Changing a nanobody against a DUF1934 protein

The target is a DUF1934 domain-containing protein from Sulfoacidibacillus thermotolerans. Its site combines strands rich in hydrophobic side chains with neighbouring loops.

Target sequence: MERTGVGGYYRAHYTEVAQGMEGSHTLIEVDLSDPHTPKMLMTRRGAVESEQSFILGTSTKGYYQVVSGNLAFDIETRRLRAKTDSRSLWIELEATFTFSQVEKIPFTAQIELTW

Starting nanobody: QVQLVESGGGLVQAGGSLRLSCAASGNIGRIGSMGWYRQTPGSQRELVATIRIRSGRFAGNTNYVDSVKGRFTISGDNAKNTVYLQMSSLKPEDTAVYYCNLLDLEPGPGGPYDYWGQGTQVTVSS

Backbone model:
């Protein structure tokens, strides 16, 4: 994971090894520079292609592009909190994906990035 | 981890029938699709039929390529995490390797996943 020395910006890049996405490169960017509006962007390239944007209190767009299909969706982020120490960034994320304007999928995630 | 195990391919005369099955070992996901694609040498893999996954179950929404409508039927067995492709009125142009696919559209860091089987040969003789 890469961090900037100012502004609360964090970046992690890694290669996925899990079956079903193996060989994809994941980039996670976290922007905490405005404490009222934390933001996160997660992208994957390779075996799967995806982009998911999370902005607290704002509806954003995402997409998946896989060999078997393409799908766009809306993301409503209800919680995006982050804590850092010298070697890690811990993220608590709560959001709802809406597919085709009607199919709503809530999820929560706790993400720890270590360097 | 998901493994896809296909079975049911083989040689059949034109006008005949085959039933393919694909069993998923493990979680099929909350949202996505499962189904079949086919490929002939020198061509791209093409959709044959899919069934939608909602709330971790096969949802009954199906999609077919036009060339198989009325002849092929996809169905799912939630107890076995298995999809079936019933192929009827088979034609020589249906000859291909048939691949099972599971698409898991899980949001956030846990997706998406695009899983493929090894393929099973279907050969339709005249």
């Amino acid at each position: 994971m890469e961090r900037t020395g100012v502004g609360g910006y964090y970046r992690a890049h890694y290669t996925e090894v899990a079956q079903g996405m193996e060989g994809s490169h994941t980039l996670i960017e976290v922007d905490l520079s405005d404490p009222h509006t934390p933001k996160m962007l997660m992208t994957r390239r390779g075996a799967v292609e995806s982009e998911q944007s999370f902005i607290l209190g704002t509806s954003t767009k995402g997409y998946y592009q896989v060999v078997s299909g393409n799908l766009a969706f809306d993301i409503e982020t209800r919680r995006l909190r982050a804590k850092t120490d010298s070697r890690s960034l811990w993220i608590e994320l709560e959001a709802t994906f809406t597919f085709s304007q009607v199919e709503k999928i809530p999820f929560t995630a706790q993400i720890e990035l270590t360097w | 981890q998901v493994q896809l195990v296909e079975s049911g391919g083989g040689l059949v005369q034109a006008g005949g029938s085959l039933r393919l099955s694909c069993a998923a070992s493990g979680n099929i996901g909350r949202i996505g699709s499962m189904g079949w694609y086919r490929q002939t040498p020198g061509s791209q893999r093409e959709l044959v039929a899919t069934i939608r996954i909602r709330s971790g179950r096969f949802a009954g929404n199906t999609n077919y390529v036009d060339s198989v409508k009325g002849r092929f039927t996809i169905s799912g067995d939630n107890a076995k995490n298995t999809v079936y492709l019933q192929m009827s009125s088979l034609k020589p142009e249906d000859t291909a390797v048939y691949y099972c696919n599971l698409l898991d559209l899980e949001p956030g860091p846990g997706g998406p996943y695009d899983y493929w089987g090894q393929g099973t040969q279907v050969t339709v003789s005249s």

All structures and outcomes here are computed predictions, and none has been measured. Numbering runs sequentially along each chain and follows no antibody scheme.

Initially, the nanobody's third binding loop, CDR3, makes most of the contacts. Each candidate changes the incumbent, the best nanobody so far, and is compared with it.

The first candidate is I31R+Y113L. In CDR1, I31 rests against target F99, E103 and I105, while Y113 in CDR3 covers target Q19, G20 and M21. The pair is predicted to be strongly deleterious. No reliable complex emerges, so neither change can be singled out.

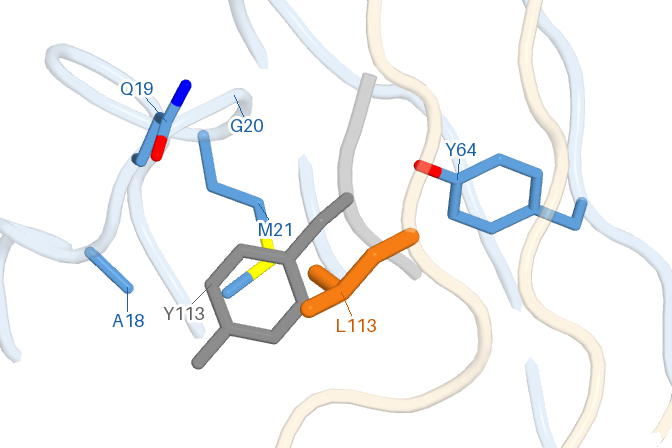
Y113L beside target Q19, G20 and M21, with the old side chain gray, the new one orange and target residues blue. The close-ups each come from a single predicted structure, whose polar contacts are dashed; the text goes by what most predictions agree on, which may be fewer bonds.

S33Y enlarges a CDR1 serine that has no consistent contact with the target. The change is predicted to be neutral, and the incumbent stays. Tyrosine finds no lasting partner either, which probably explains the indifference.

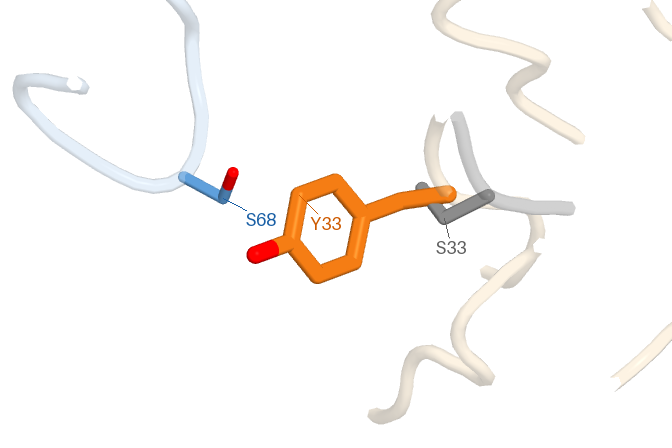
S33Y near target S68.

Next comes R54Y+D114I. R54 in CDR2 forms a salt bridge with target E103, and the backbone of D114 in CDR3 hydrogen-bonds to that of target G20. Predicted binding is much weaker, and the nanobody's placement becomes uncertain. Tyrosine cannot preserve the charge pairing, but either change could be responsible.

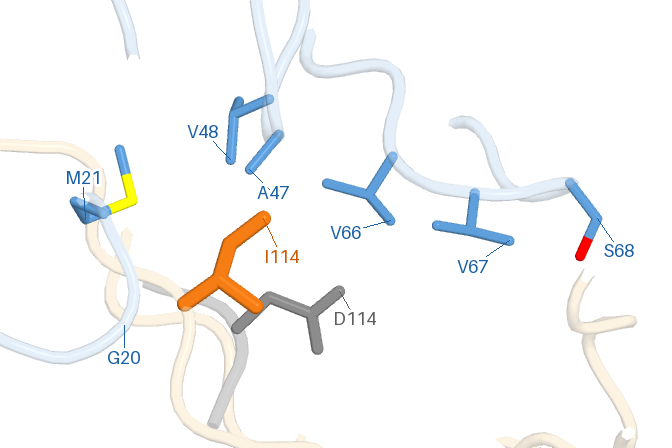
D114I with target G20, V66, V67 and S68.

E106W+P107D alters the middle of CDR3, where the E106 backbone bonds to target Y64 and P107 nestles among target F97, I105 and F107. This is predicted to be highly deleterious. There is no dependable structure to inspect, although burying aspartate in that hydrophobic patch would plausibly be costly.

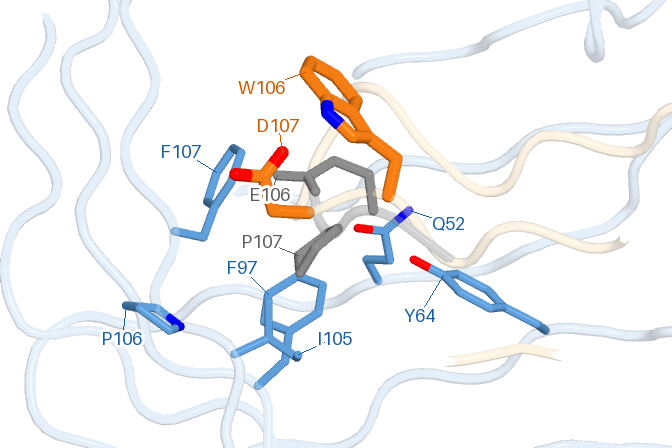
E106W+P107D among target Y64, F97, I105 and F107.

P107G changes only that proline, removing the ring that meets target F97, I105 and F107. Predicted binding is weaker. Glycine makes no lasting contact, and hydrogen bonds from binder R30 and E106 disappear, although binder P109 gains target L93 and F107. The ring likely supplies both nonpolar surface and loop rigidity.

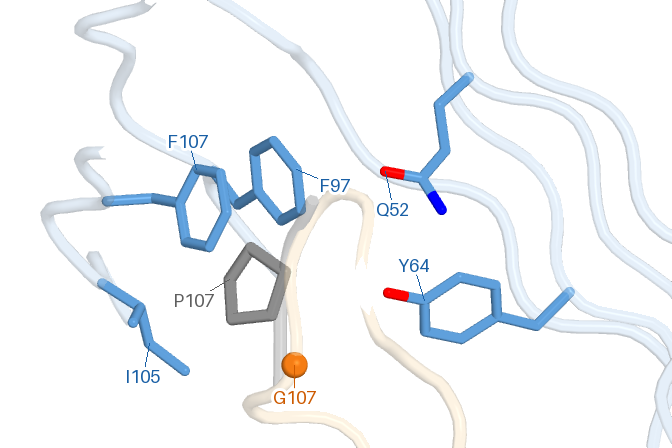
P107G facing target F97, I105 and F107.

D114I now appears alone, replacing the aspartate whose backbone pairs with target G20. It is predicted to be deleterious. The nanobody sits differently, with I114 against target Y64 and L71, suggesting that a hydrophobic residue here favors a competing arrangement. The loss is smaller than with R54Y+D114I, so R54Y probably adds its own cost.

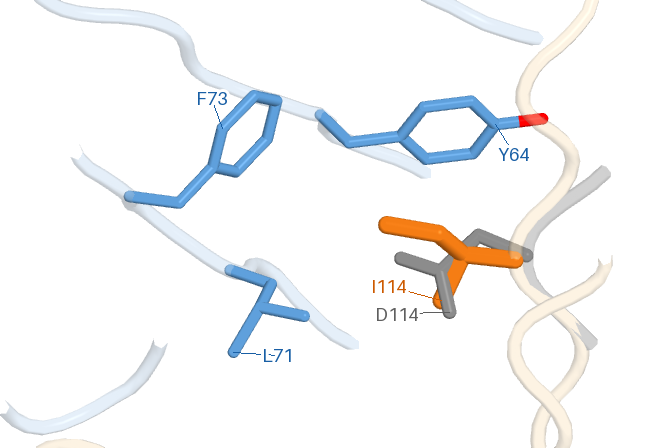
D114I near target Y64, L71 and F73, with the old binder overlaid on the new pose.

D114N gives the same position, still paired with target G20, an amide. Predicted binding is stronger, and this candidate becomes the incumbent. The backbone bond persists, so the contacts do not explain the gain. Shedding a charge while keeping size and polarity may make it easier to displace water.

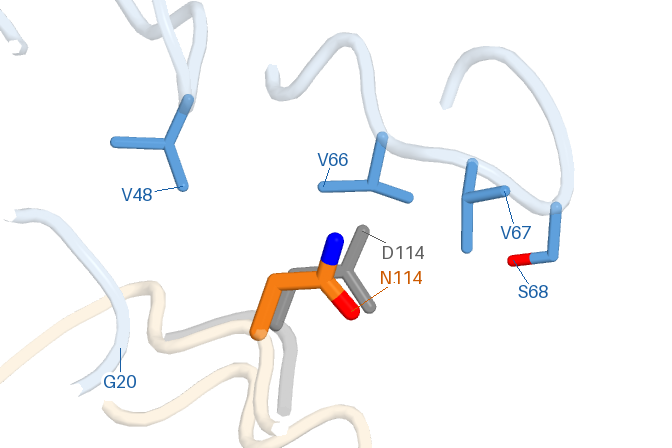
D114N alongside target G20, V66, V67 and S68.

In G111F+Y113L, the original glycine bonds through its backbone to target R44, and the tyrosine lies on target G20 and M21. The combination is predicted to be severely deleterious. Both replacements keep those contacts, but binder R54 loses its salt bridge, R30 its hydrogen bond and P107 its contact with target F107. The changes may shift how the whole loop sits.

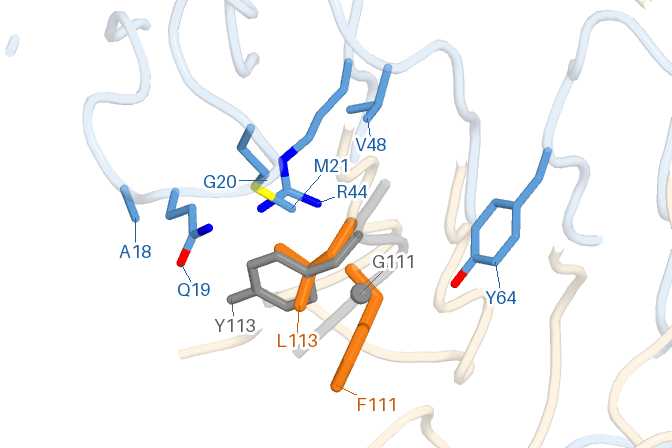
G111F+Y113L with target G20, M21 and R44.

P107R+P112L replaces two prolines, the first touching target F97, I105 and F107, the second target V48, S50 and Y64. Predicted binding is far weaker, with no trustworthy arrangement of the complex. Lost rigidity and a charge facing hydrophobic residues are both possible causes.

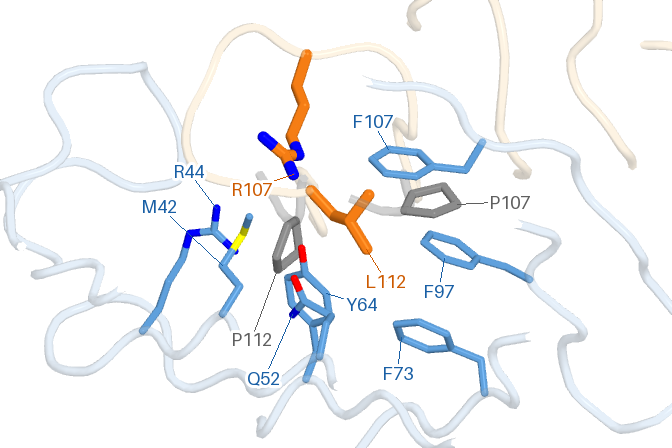
P107R+P112L amid target Y64, F97 and F107.

L103E+Y113V changes a CDR3 leucine resting on target V66 and the tyrosine over target G20 and M21. The pair is predicted to be beneficial and joins D114N in the incumbent. Binder E103 still touches target V66 and adds hydrogen bonds to the backbones of target V67 and S68 and to the S68 side chain. V113 keeps the tyrosine's partners, while binder N114 trades its bond to target G20 for contact with V67. Glutamate's ability to accept bonds from this loop is a plausible explanation, though neither change is tested alone.

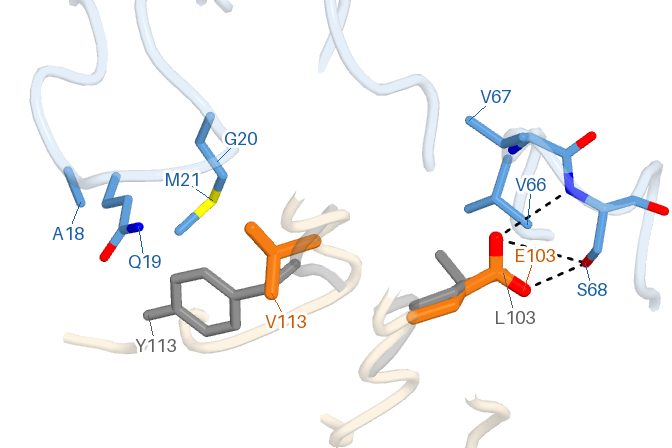
L103E+Y113V with target G20, M21, V66, V67 and S68.

The next candidate is E106R+P109V. The E106 backbone bonds to target Y64, while P109 touches target M42 and F107 and bonds through its backbone to R44. Here predicted binding is much weaker. Both backbone bonds survive and V109 meets target M42 and A109, but binder P107 loses target F107 and binder E103 loses its bond to the S68 backbone. One possibility is that the loop needs proline to hold its turn.

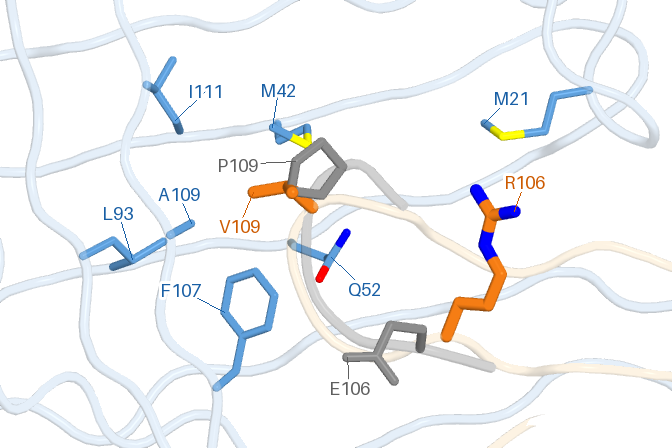
E106R+P109V near target M42, F107 and A109.

E106R+Y115I repeats the change at the residue bonded to target Y64 and also replaces a CDR3 tyrosine lying against target Q19. Predicted binding is stronger, so both are carried forward. Each new residue keeps the old contact, binder P109 regains target A109, and binder N114 bonds to the backbone of target V67. The benefit may be indirect and cannot be assigned to either change. Since R106 is tolerated here, P109V becomes the likelier cause of the preceding loss.

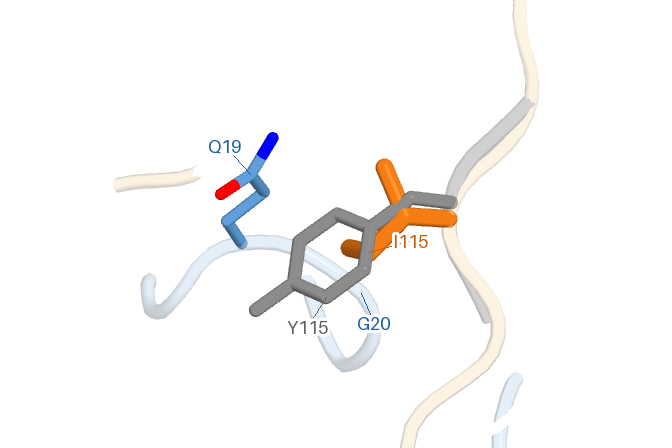
Y115I beside target Q19 and G20.

R106P puts a ring on the residue whose backbone bonds to target Y64. The change is predicted to be deleterious. That bond remains, but binder N114 switches from target V67 back to G20, and binder R30 loses its bond to target P106. Proline's restricted geometry may pull other contacts out of register.

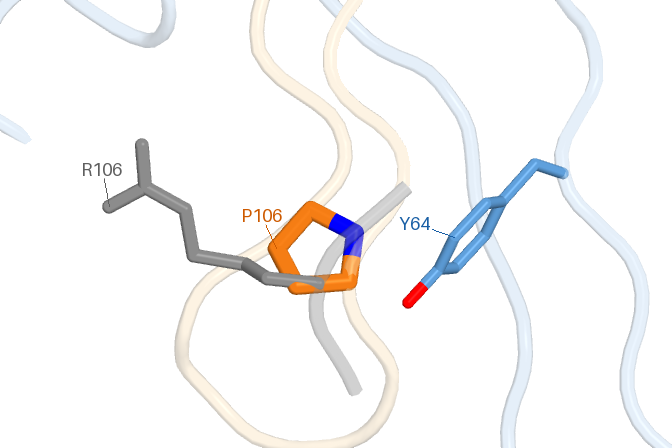
R106P next to target Y64.

G110E+G111T adds side chains to two CDR3 glycines. G110 only grazes target M21, and the G111 backbone bonds to target R44. Much weaker binding is predicted. The E110 backbone takes over the R44 bond and T111 reaches target E16 and M21, but binder L105 and P112 lose target V66. As with G111F+Y113L, extra bulk in this turn may distort the loop.

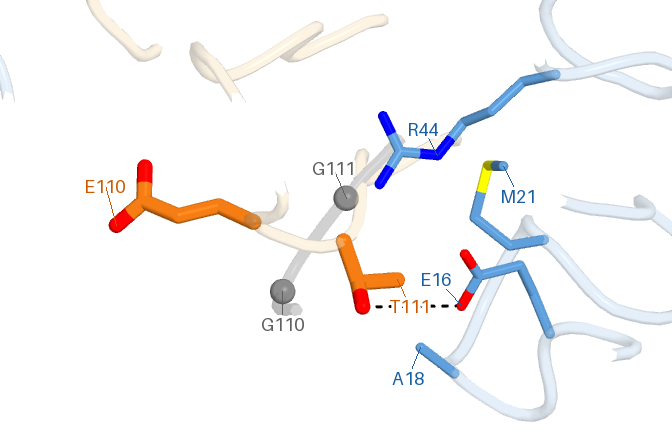
G110E+G111T near target E16, M21 and R44, with the old binder overlaid on the new pose.

V113E+N114Y replaces the valine on target G20 and M21 and the asparagine bonded to target V67. Together they are predicted to be strongly deleterious. E113 has no steady partner, Y114 occupies target G20, M21 and V48, and contacts rearrange as far away as binder V2 and L47. Charge at 113 or bulk at 114 may force the nanobody to settle differently.

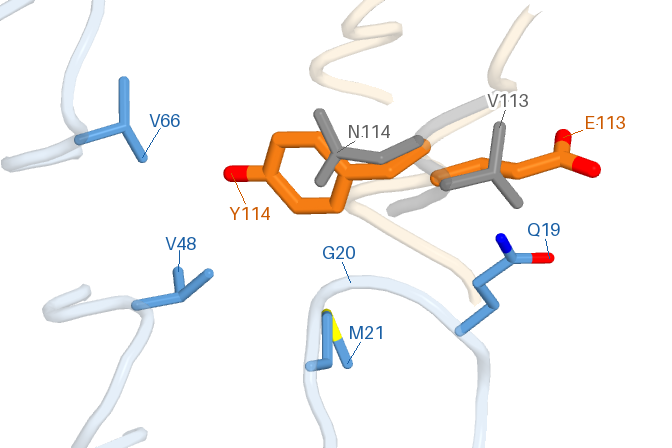
V113E+N114Y near target G20, M21 and V48, with the old binder overlaid on the new pose.

The best design overall carries L103E+E106R+Y113V+D114N+Y115I. Its predicted binding is far stronger than the starting nanobody's, and its interface is modelled with confidence.

Final nanobody: QVQLVESGGGLVQAGGSLRLSCAASGNIGRIGSMGWYRQTPGSQRELVATIRIRSGRFAGNTNYVDSVKGRFTISGDNAKNTVYLQMSSLKPEDTAVYYCNLEDLRPGPGGPVNIWGQGTQVTVSS

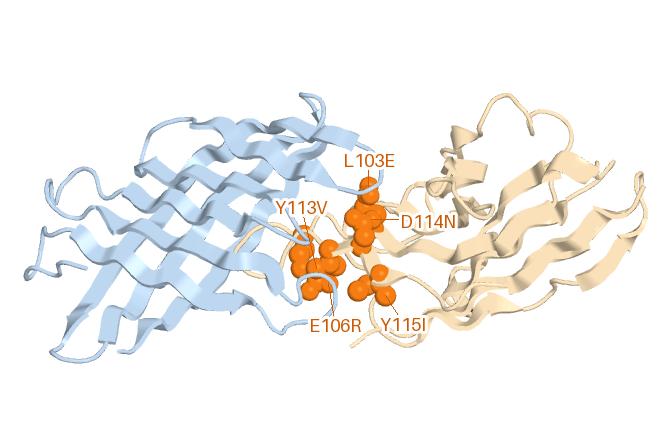
The final complex, with the target pale blue, the binder pale orange and changed side chains as orange spheres.

For this target, the predictions favor a CDR3 that lays compact nonpolar residues across the strands: L105 on target Y64 and L71, P107 on F97, I105 and F107, P109 on M42, A109 and I111, and P112 on Y64 and V66. Binder glycines 108 and 111 offer backbone bonds to target Q52 and R44. Outside CDR3, the favored design retains hydrophobic I31 and the salt bridge from R54 to target E103.

Facing the target's loops, the predictions favor a neutral amide at binder position 114 and, as parts of paired changes, glutamate at 103, valine at 113 and isoleucine at 115, the last alongside arginine at 106. They disfavor glycine at 107, proline at 106 and isoleucine at 114. Less directly, they also argue against replacing the other CDR3 prolines, crowding the glycine turn or pointing a charge into the hydrophobic patch.